User: What is the target, and where does the binder sit on it?

Expert: It is a LAGLIDADG family homing endonuclease from Methylibium sp., or possibly one domain of it. The site spans strands, helices and loops, mixing many positively charged side chains with hydrophobic patches. Every structure and binding outcome here is computed, and none is measured.

User: The target sequence is: MTSGKTPRSVSESSNSSYDDISLAWAGGFVDGEGCIHIAKQASRDRRRVSYRLGVHISQNNLPVLAHFCEAVGLQAPIYELKHVVGRRRTCYTLNYTGKFARLLIERLLPHLVRKRDEALASLDFWSHGQVGLRRGGPRGLDPALVEVREHYYQLLKQLK

The starting design, an 83-residue minibinder, is: QTLWELFQQKGFDPVELFASMAKKLGISPEELMNISNEDLLAKLKEQGMPEEEAKQLVVYRDMDEEDMEENFEYIKEYFEENQ

The two are predicted to dock like this:
Amino acid sequence: MTSGKTPRSVSESSNSSYDDISLAWAGGFVDGEGCIHIAKQASRDRRRVSYRLGVHISQNNLPVLAHFCEAVGLQAPIYELKHVVGRRRTCYTLNYTGKFARLLIERLLPHLVRKRDEALASLDFWSHGQVGLRRGGPRGLDPALVEVREHYYQLLKQLK
Amino acid sequence: QTLWELFQQKGFDPVELFASMAKKLGISPEELMNISNEDLLAKLKEQGMPEEEAKQLVVYRDMDEEDMEENFEYIKEYFEENQ
């Protein structure tokens, strides 16, 4: 037990079944259609910078995204994108963030080819820039830790 | 701006989302951090949110635990400022 927090997750479906075939399909899908990234965002008050691990997949076919969740055994939010005025085709994005993005990347790693380096960099980010992260306090984060997180952010941008 | 609309916006500040969620539900940020997924789902549905939308917000809160922990003091400040 790594955190001692009460389990809150329902994202690992008790009725989902995933195996190497399903994960290989999902890995190929991420290689072709997915994005493994760190989102960097300054807070509204500019007192801190947030770094957020993510994997997202965009599709106009909603059932395919639902199938992806089943294939990897992880639920995540699906957003509707309304980007283009005058176009009637709806686009959706499936977004894994935080610890569930980490878990997804771990599950898919043996099956990734094109995005393998991004996946490895993402897991290094989790190990060196996330583990031991101090909870936010009046003084903010340790500047040395922020520099480690910034390093991985820049590395991941470079690999894209 | 409804809670659902905030959730659907790409790139919006999670501090605003989590503080607004706590405010809308009538609970503190501390309670939002620790409430079970089952109880959170029930509270969102009591507020009139359709079940599928509420399920997505529950998943979003759960998978972004590290963001909530990292930004907790800012979430509390936003919550207090936007009484």
């Amino acid at each position: 037990m790594t955190s001692g927090k009460t389990p809150r997750s329902v994202s690992e479906s008790s009725n989902s079944s995933y195996d190497d075939i399903s994960l290989a399909w999902a890995g190929g899908f991420v290689d072709g259609e997915g994005c493994i990234h760190i989102a960097k965002q300054a807070s509204r008050d500019r007192r801190r910078v947030s770094y957020r691990l993510g994997v997202h997949i965009s599709q106009n076919n909603l059932p395919v995204l639902a199938h992806f969740c089943e294939a990897v055994g992880l639920q995540a939010p699906i957003y509707e994108l309304k980007h283009v005025v005058g176009r009637r085709r709806t686009c959706y994005t499936l977004n894994y963030t935080g610890k569930f993005a980490r878990l997804l990347i771990e599950r898919l790693l043996p099956h990734l080819v094109r995005k393998r380096d991004e996946a490895l960099a993402s897991l290094d980010f989790w190990s060196h820039g996330q583990v031991g992260l101090r909870r936010g306090g009046p003084r903010g984060l340790d500047p040395a830790l922020v520099e480690v997180r910034e390093h991985y952010y820049q590395l991941l941008k470079q690999l894209k | 701006q409804t809670l659902w609309e905030l959730f659907q916006q790409k790139g919006f500040d999670p501090v605003e989302l989590f503080a607004s969620m706590a405010k809308k539900l009538g609970i503190s940020p501390e309670e939002l951090m620790n409430i079970s997924n089952e109880d959170l789902l029930a509270k969102l549905k009591e507020q009139g949110m359709p079940e599928e939308e509420a399920k997505q917000l529950v998943v979003y809160r759960d998978m972004d635990e590290e963001d909530m922990e990292e930004n907790f003091e800012y979430i509390k400040e936003y919550f207090e400022e936007n009484q």

Call the best design so far the reference. What do the binder substitutions M33Y, R61P and E69Y do together?

Expert: This mutant ranks far lower and has no reliable pose. In the reference, the M33 backbone hydrogen-bonds to target R8, R61 lies against that same arginine despite their like charges, and E69 forms a salt bridge with target R135. Tyrosine cannot keep the salt bridge, and proline may distort the binder's fifth helix, which supplies most of the interface. Either could contribute.

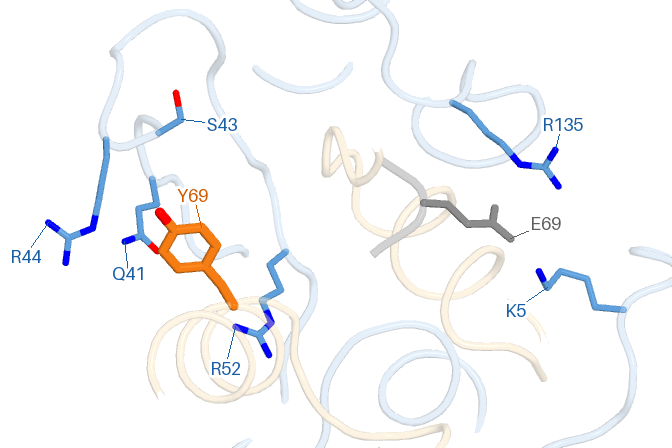
E69Y, overlaid on the earlier pose with target R44, R52 and R135, shows the old side chain in gray, the new in orange and target residues in blue. Each close-up shows one of several predicted models, with close polar atoms joined by dashes; the text follows the consensus of the predictions, so the two can differ.

User: What about D67I, E70G and E77R?

Expert: They bring a large predicted loss, with no dependable placement of the binder. All three acids in the fifth helix pair with target arginines: D67 with R52, E70 with R48 and R149, and E77 with R47. Removing these negative charges, and reversing one, probably suits such a basic surface poorly. Glycine may also loosen the helix.

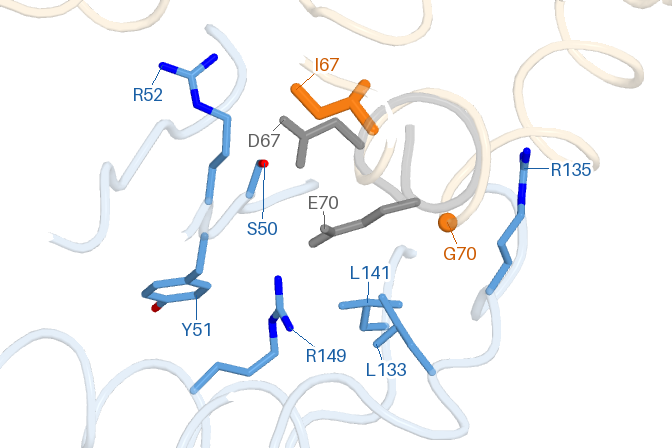
E70G and D67I are shown with target R52, R135, L141 and R149.

User: And Y60I, M63Y and E65M, in the same helix?

Expert: That combination underperforms badly in silico, leaving the binding mode uncertain. In the reference, Y60 hydrogen-bonds to target R52 and rests on P77, M63 nestles among target P77, T97 and F100, and E65 pairs with target R8 and K99. The substitutions remove a hydroxyl and a charge and put a rigid ring in place of flexible methionine, but their effects cannot be separated.

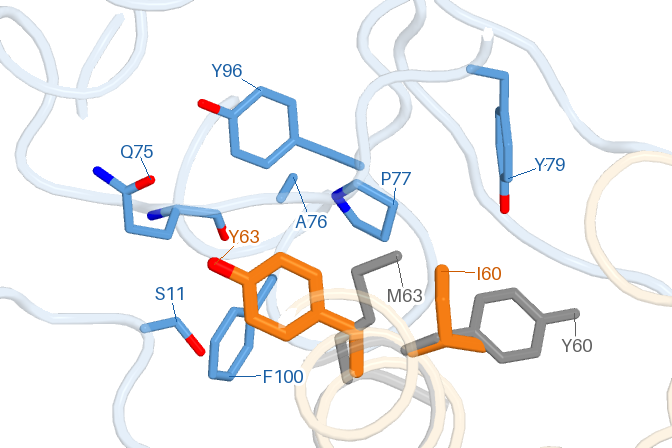
M63Y and Y60I are overlaid on the earlier pose with target A76, P77, Y79 and F100.

User: How does E16A with E66K fare?

Expert: The pair is expected to reduce affinity sharply, and no trustworthy pose emerges. Binder E16, in the second helix, forms a salt bridge with target R44 that alanine cannot make. Binder E66 leans on target W126, and lysine there may bring positive charge too near the basic surface.

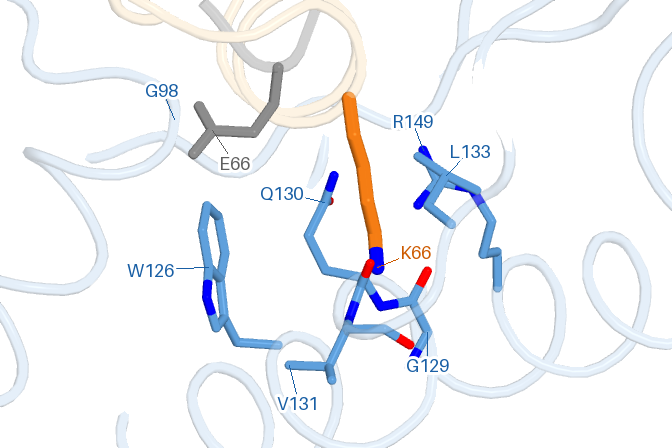
E66K is overlaid on the earlier pose with target W126, Q130, L133 and R149.

User: What happens with Q56I and E70Q?

Expert: The mutant ranks much lower, again without a settled pose. Binder Q56 lies against target P77 and hydrogen-bonds to the I78 backbone, a bond that an isoleucine side chain cannot offer. Glutamine at 70 keeps the size of glutamate but lacks the charge that engages target R48 and R149. Both losses may matter.

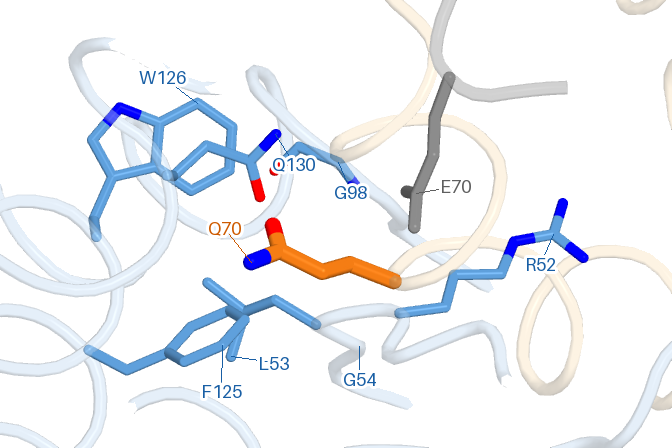
E70Q is overlaid on the earlier pose with target R52, W126 and Q130.

User: How about P14A and N37R?

Expert: These give a large predicted gain, and the mutant becomes the reference. In the binder's second helix, P14 only grazes target Q41, and A14 only grazes R52. In the fourth helix, N37 brushes target R8 and S9, while R37 has no lasting contact. Binder Y60 even loses its hydrogen bond to target R52 and its packing against P77, and binder N71 loses its bond to target R48. The contacts do not explain the gain. Replacing proline might help the helix form, but neither substitution is tested alone.

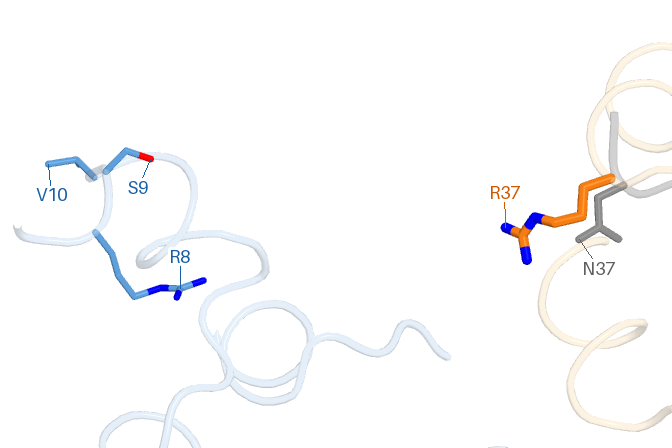
N37R is shown with target R8, S9 and V10.

User: On that reference, what do E16K, E66D and E70Q do?

Expert: They are predicted to diminish binding. K16 gives up the salt bridge to target R44. E66 rests against target K99 and W126, which the shorter D66 hardly reaches. Q70 stays against target L141, but its link to R149 goes from a salt bridge to a hydrogen bond, and the backbone bond to target G136 disappears. Binder D67 picks up a salt bridge with R149, apparently too little to compensate.

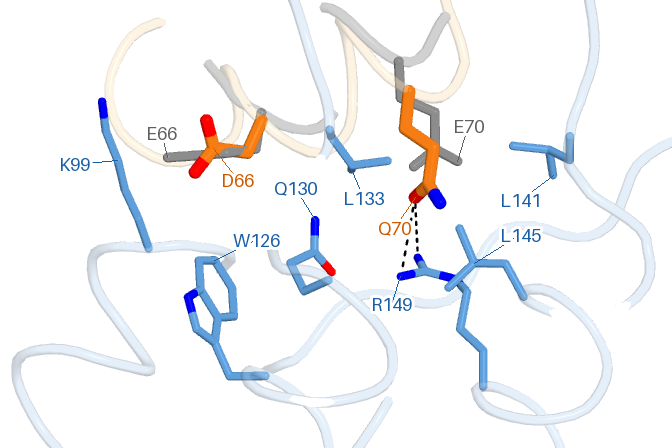
E70Q and E66D are shown with target K99, W126, L141 and R149.

User: What is the outcome for F7I, M63F and E66K?

Expert: A steep predicted loss, with no credible pose. F7, in the binder's first helix, lies against target P77 and Y79, where isoleucine would offer no flat ring. M63 fits among target P77, Y96, T97 and F100, and its backbone bonds to that of K99, so phenylalanine may crowd it. Lysine at 66 would sit beside target K99, where repulsion is plausible.

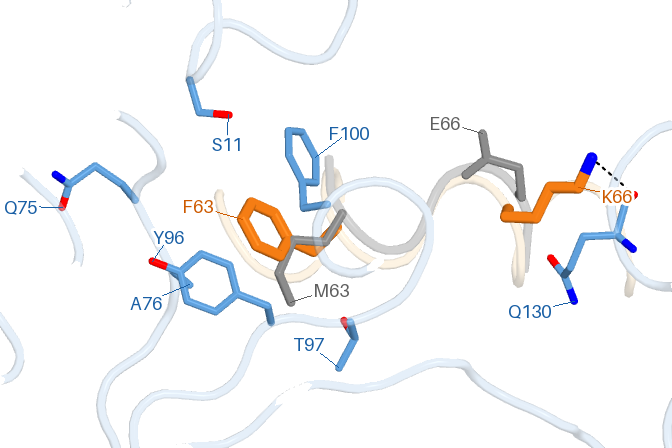
M63F and E66K are shown with target Y96, T97, F100 and Q130.

User: And E69Q, E70R and Y74F?

Expert: This mutant falls far below the reference in the ranking, and its placement is unresolved. Binder E69 and E70 pair with target R135 and R149, so neutralizing one and reversing the other probably costs both attractions. Y74 lies against target R48. Phenylalanine keeps its ring, but the effect of dropping the hydroxyl cannot be read here.

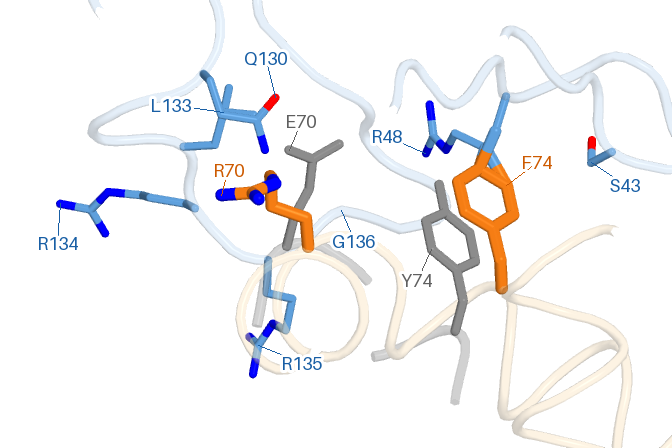
E70R and Y74F are shown with target R48, L133, R135 and G136.

User: What about Y60G with Y74W?

Expert: Together they are predicted to diminish binding greatly. Binder Y60 only skims target R52, P77, Y79 and T97, and G60 makes no steady contact. W74 extends the contact with target R48 to R47, G136 and G137, but binder V59 comes away from target Q75 and A76. Glycine may destabilize the helix, or the larger ring may displace it. A wider contact at one position does not guarantee a better design.

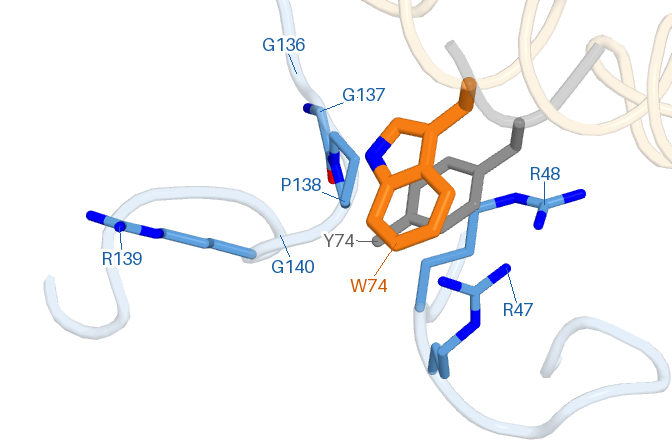
Y74W is shown with target R47, R48, G136 and G137.

User: How do A14Q, D62E and D64N compare?

Expert: This mutant outperforms the reference in silico and replaces it, keeping R37. Q14 settles against target R52, which alanine scarcely reaches. D62 only brushes target K99 and F100, whereas the longer E62 rests on F100 and hydrogen-bonds to target S13. N64 trades a salt bridge with target R52 for a hydrogen bond to T97, and binder Y60 regains its packing against target P77. Extra reach at 14 and 62 may help, though the credit belongs to the set. Evidently not every acid has to stay.

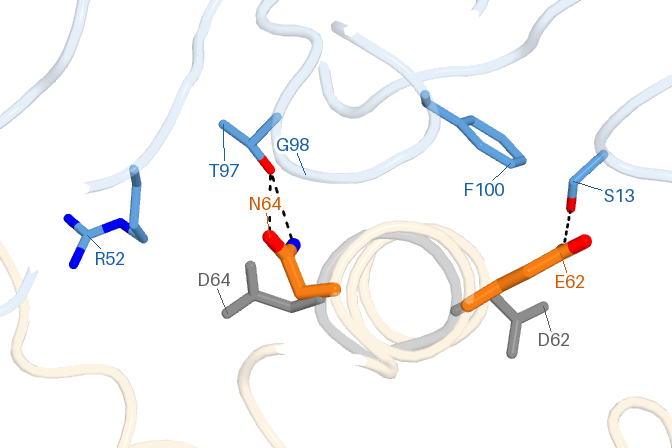
D62E and D64N are shown with target S13, R52, T97 and F100.

User: What do G11D, E53Q and E66D change?

Expert: The ranking is about level, so the reference stays. In the binder's loop, D11 keeps glycine's backbone hydrogen bond to target Q41, and position 53 has no persistent contact either way. D66 retains target W126 but loses K99 and L133. Meanwhile binder F12 gains a backbone bond to target Q41, and binder E65 settles against target K99. Aspartate seems tolerable at 66, hinting that the earlier loss with E66D owes more to E16K or E70Q, although the backgrounds differ.

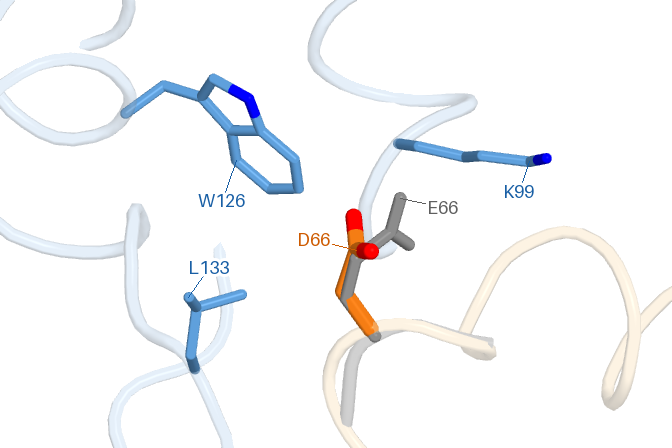
E66D is shown with target K99, W126 and L133.

User: What about M63F with E73D?

Expert: The pair is expected to reduce affinity severely, and the pose becomes unreliable. Binder E73 has just a glancing contact with target G136, while M63 is tucked against target P77, T97 and F100. That makes the ring at 63 the likelier cause, consistent with the other mutants carrying phenylalanine or tyrosine there, although aspartate could also weaken the helix.

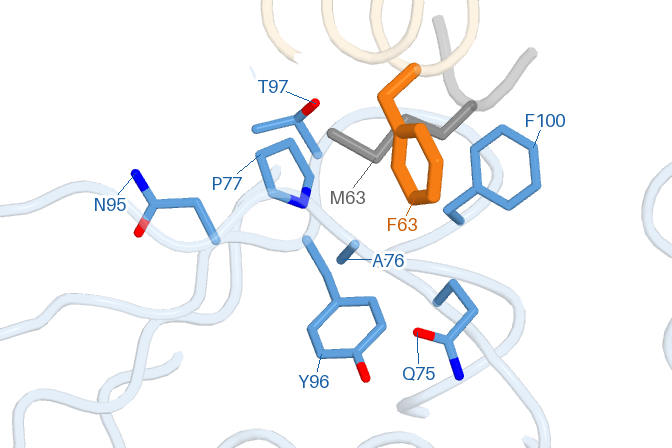
M63F is shown with target P77, Y96, T97 and F100.

User: And V15A with M63Q?

Expert: The result is a predicted loss. Binder V15 rests on target R48, and alanine gives up that contact. Q63 keeps target T97, F100 and the backbone bond to K99, and adds hydrogen bonds to T97 and the N95 backbone, but loses P77. Elsewhere, binder E81 gains a salt bridge with target R44 while binder E77 loses its own with R47. The new polar bonds may not repay the lost hydrophobic packing.

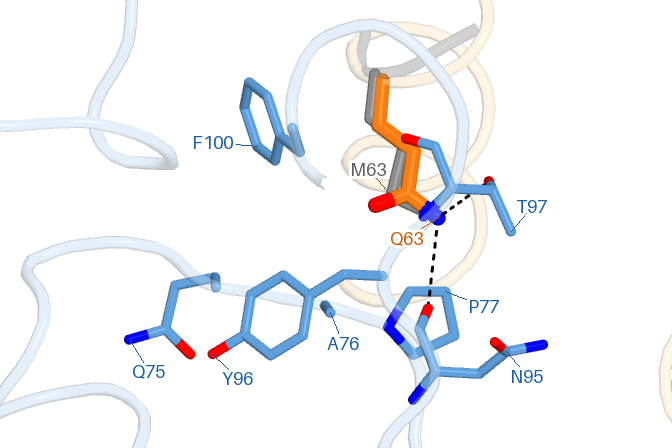
M63Q is shown with target P77, N95, T97 and F100.

User: How do F7H, N64H and E70M do?

Expert: They underperform by a wide margin in silico, and the binder shifts. H7 loses target P77 and only grazes Y79. H64 keeps the hydrogen bond to target T97 and lies against it and R52. M70 touches target Q130, L133 and R149, but loses the salt bridge, the L141 contact and the G136 backbone bond. Binder V59 and Y60 also leave target Q75 and P77, respectively. New contacts from binder D67 to target Q130 and binder Y74 to target G140 apparently cannot offset this.

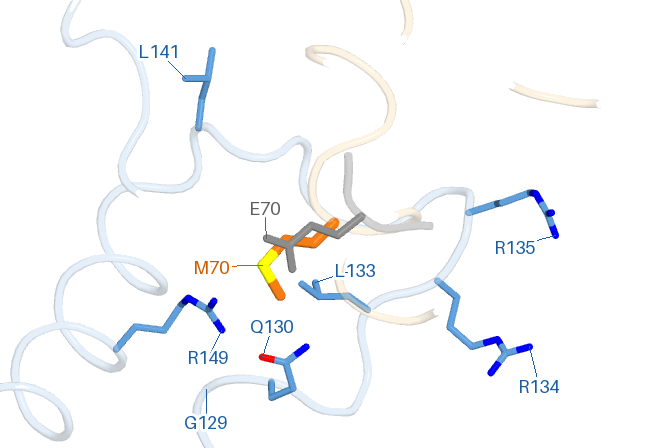
E70M is shown with target Q130, L133, L141 and R149.

User: What about V15D and Y74D?

Expert: This mutant ranks far lower, with no convincing pose. Binder V15 and Y74 both lie against target R48, and Y74 also hydrogen-bonds to the target G137 backbone. Acids might seem natural beside an arginine, but these positions probably need nonpolar surface against its long side chain, which aspartate supplies poorly.

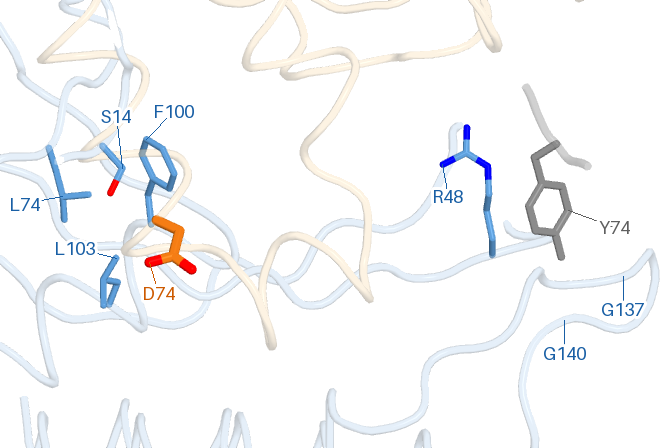
Y74D is overlaid on the earlier pose with target R48, G137 and G140.

User: Which design comes out best overall?

Expert: The one carrying P14Q, N37R, D62E and D64N relative to the start. It ranks far higher than the starting design, and its interface is predicted with confidence.

Its sequence is: QTLWELFQQKGFDQVELFASMAKKLGISPEELMNISREDLLAKLKEQGMPEEEAKQLVVYREMNEEDMEENFEYIKEYFEENQ

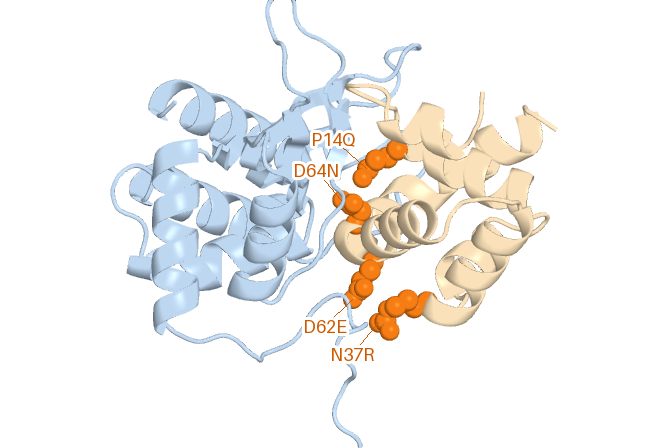
The final complex shows the target in pale blue, the binder in pale orange and the side chains that differ from the start as orange spheres.

User: So what does this target want from a binder?

Expert: The predictions favor hydrophobic packing flanked by well-placed acids, though every mutant combines substitutions, so single-position preferences are inferences. For packing, they favor binder F7 against target P77 and Y79, V59 and Y60 along target Q75 to P77, flexible M63 among target P77, T97 and F100, and V15 and Y74 against target R48. For charge, they favor binder glutamates at 65, 69, 70 and 77, facing target K99, R135, R149 and R47, respectively, and an acid at 66 beside target W126. Polar side chains complete the fit: binder Q14 at target R52, Q56 at the I78 backbone, E62 at S13 and N64 at T97.

The predictions disfavor rings or glutamine at binder position 63, neutral or positive residues at 70, lysine at 66, small side chains in place of V15 or Y74, and glycine or proline within the fifth helix.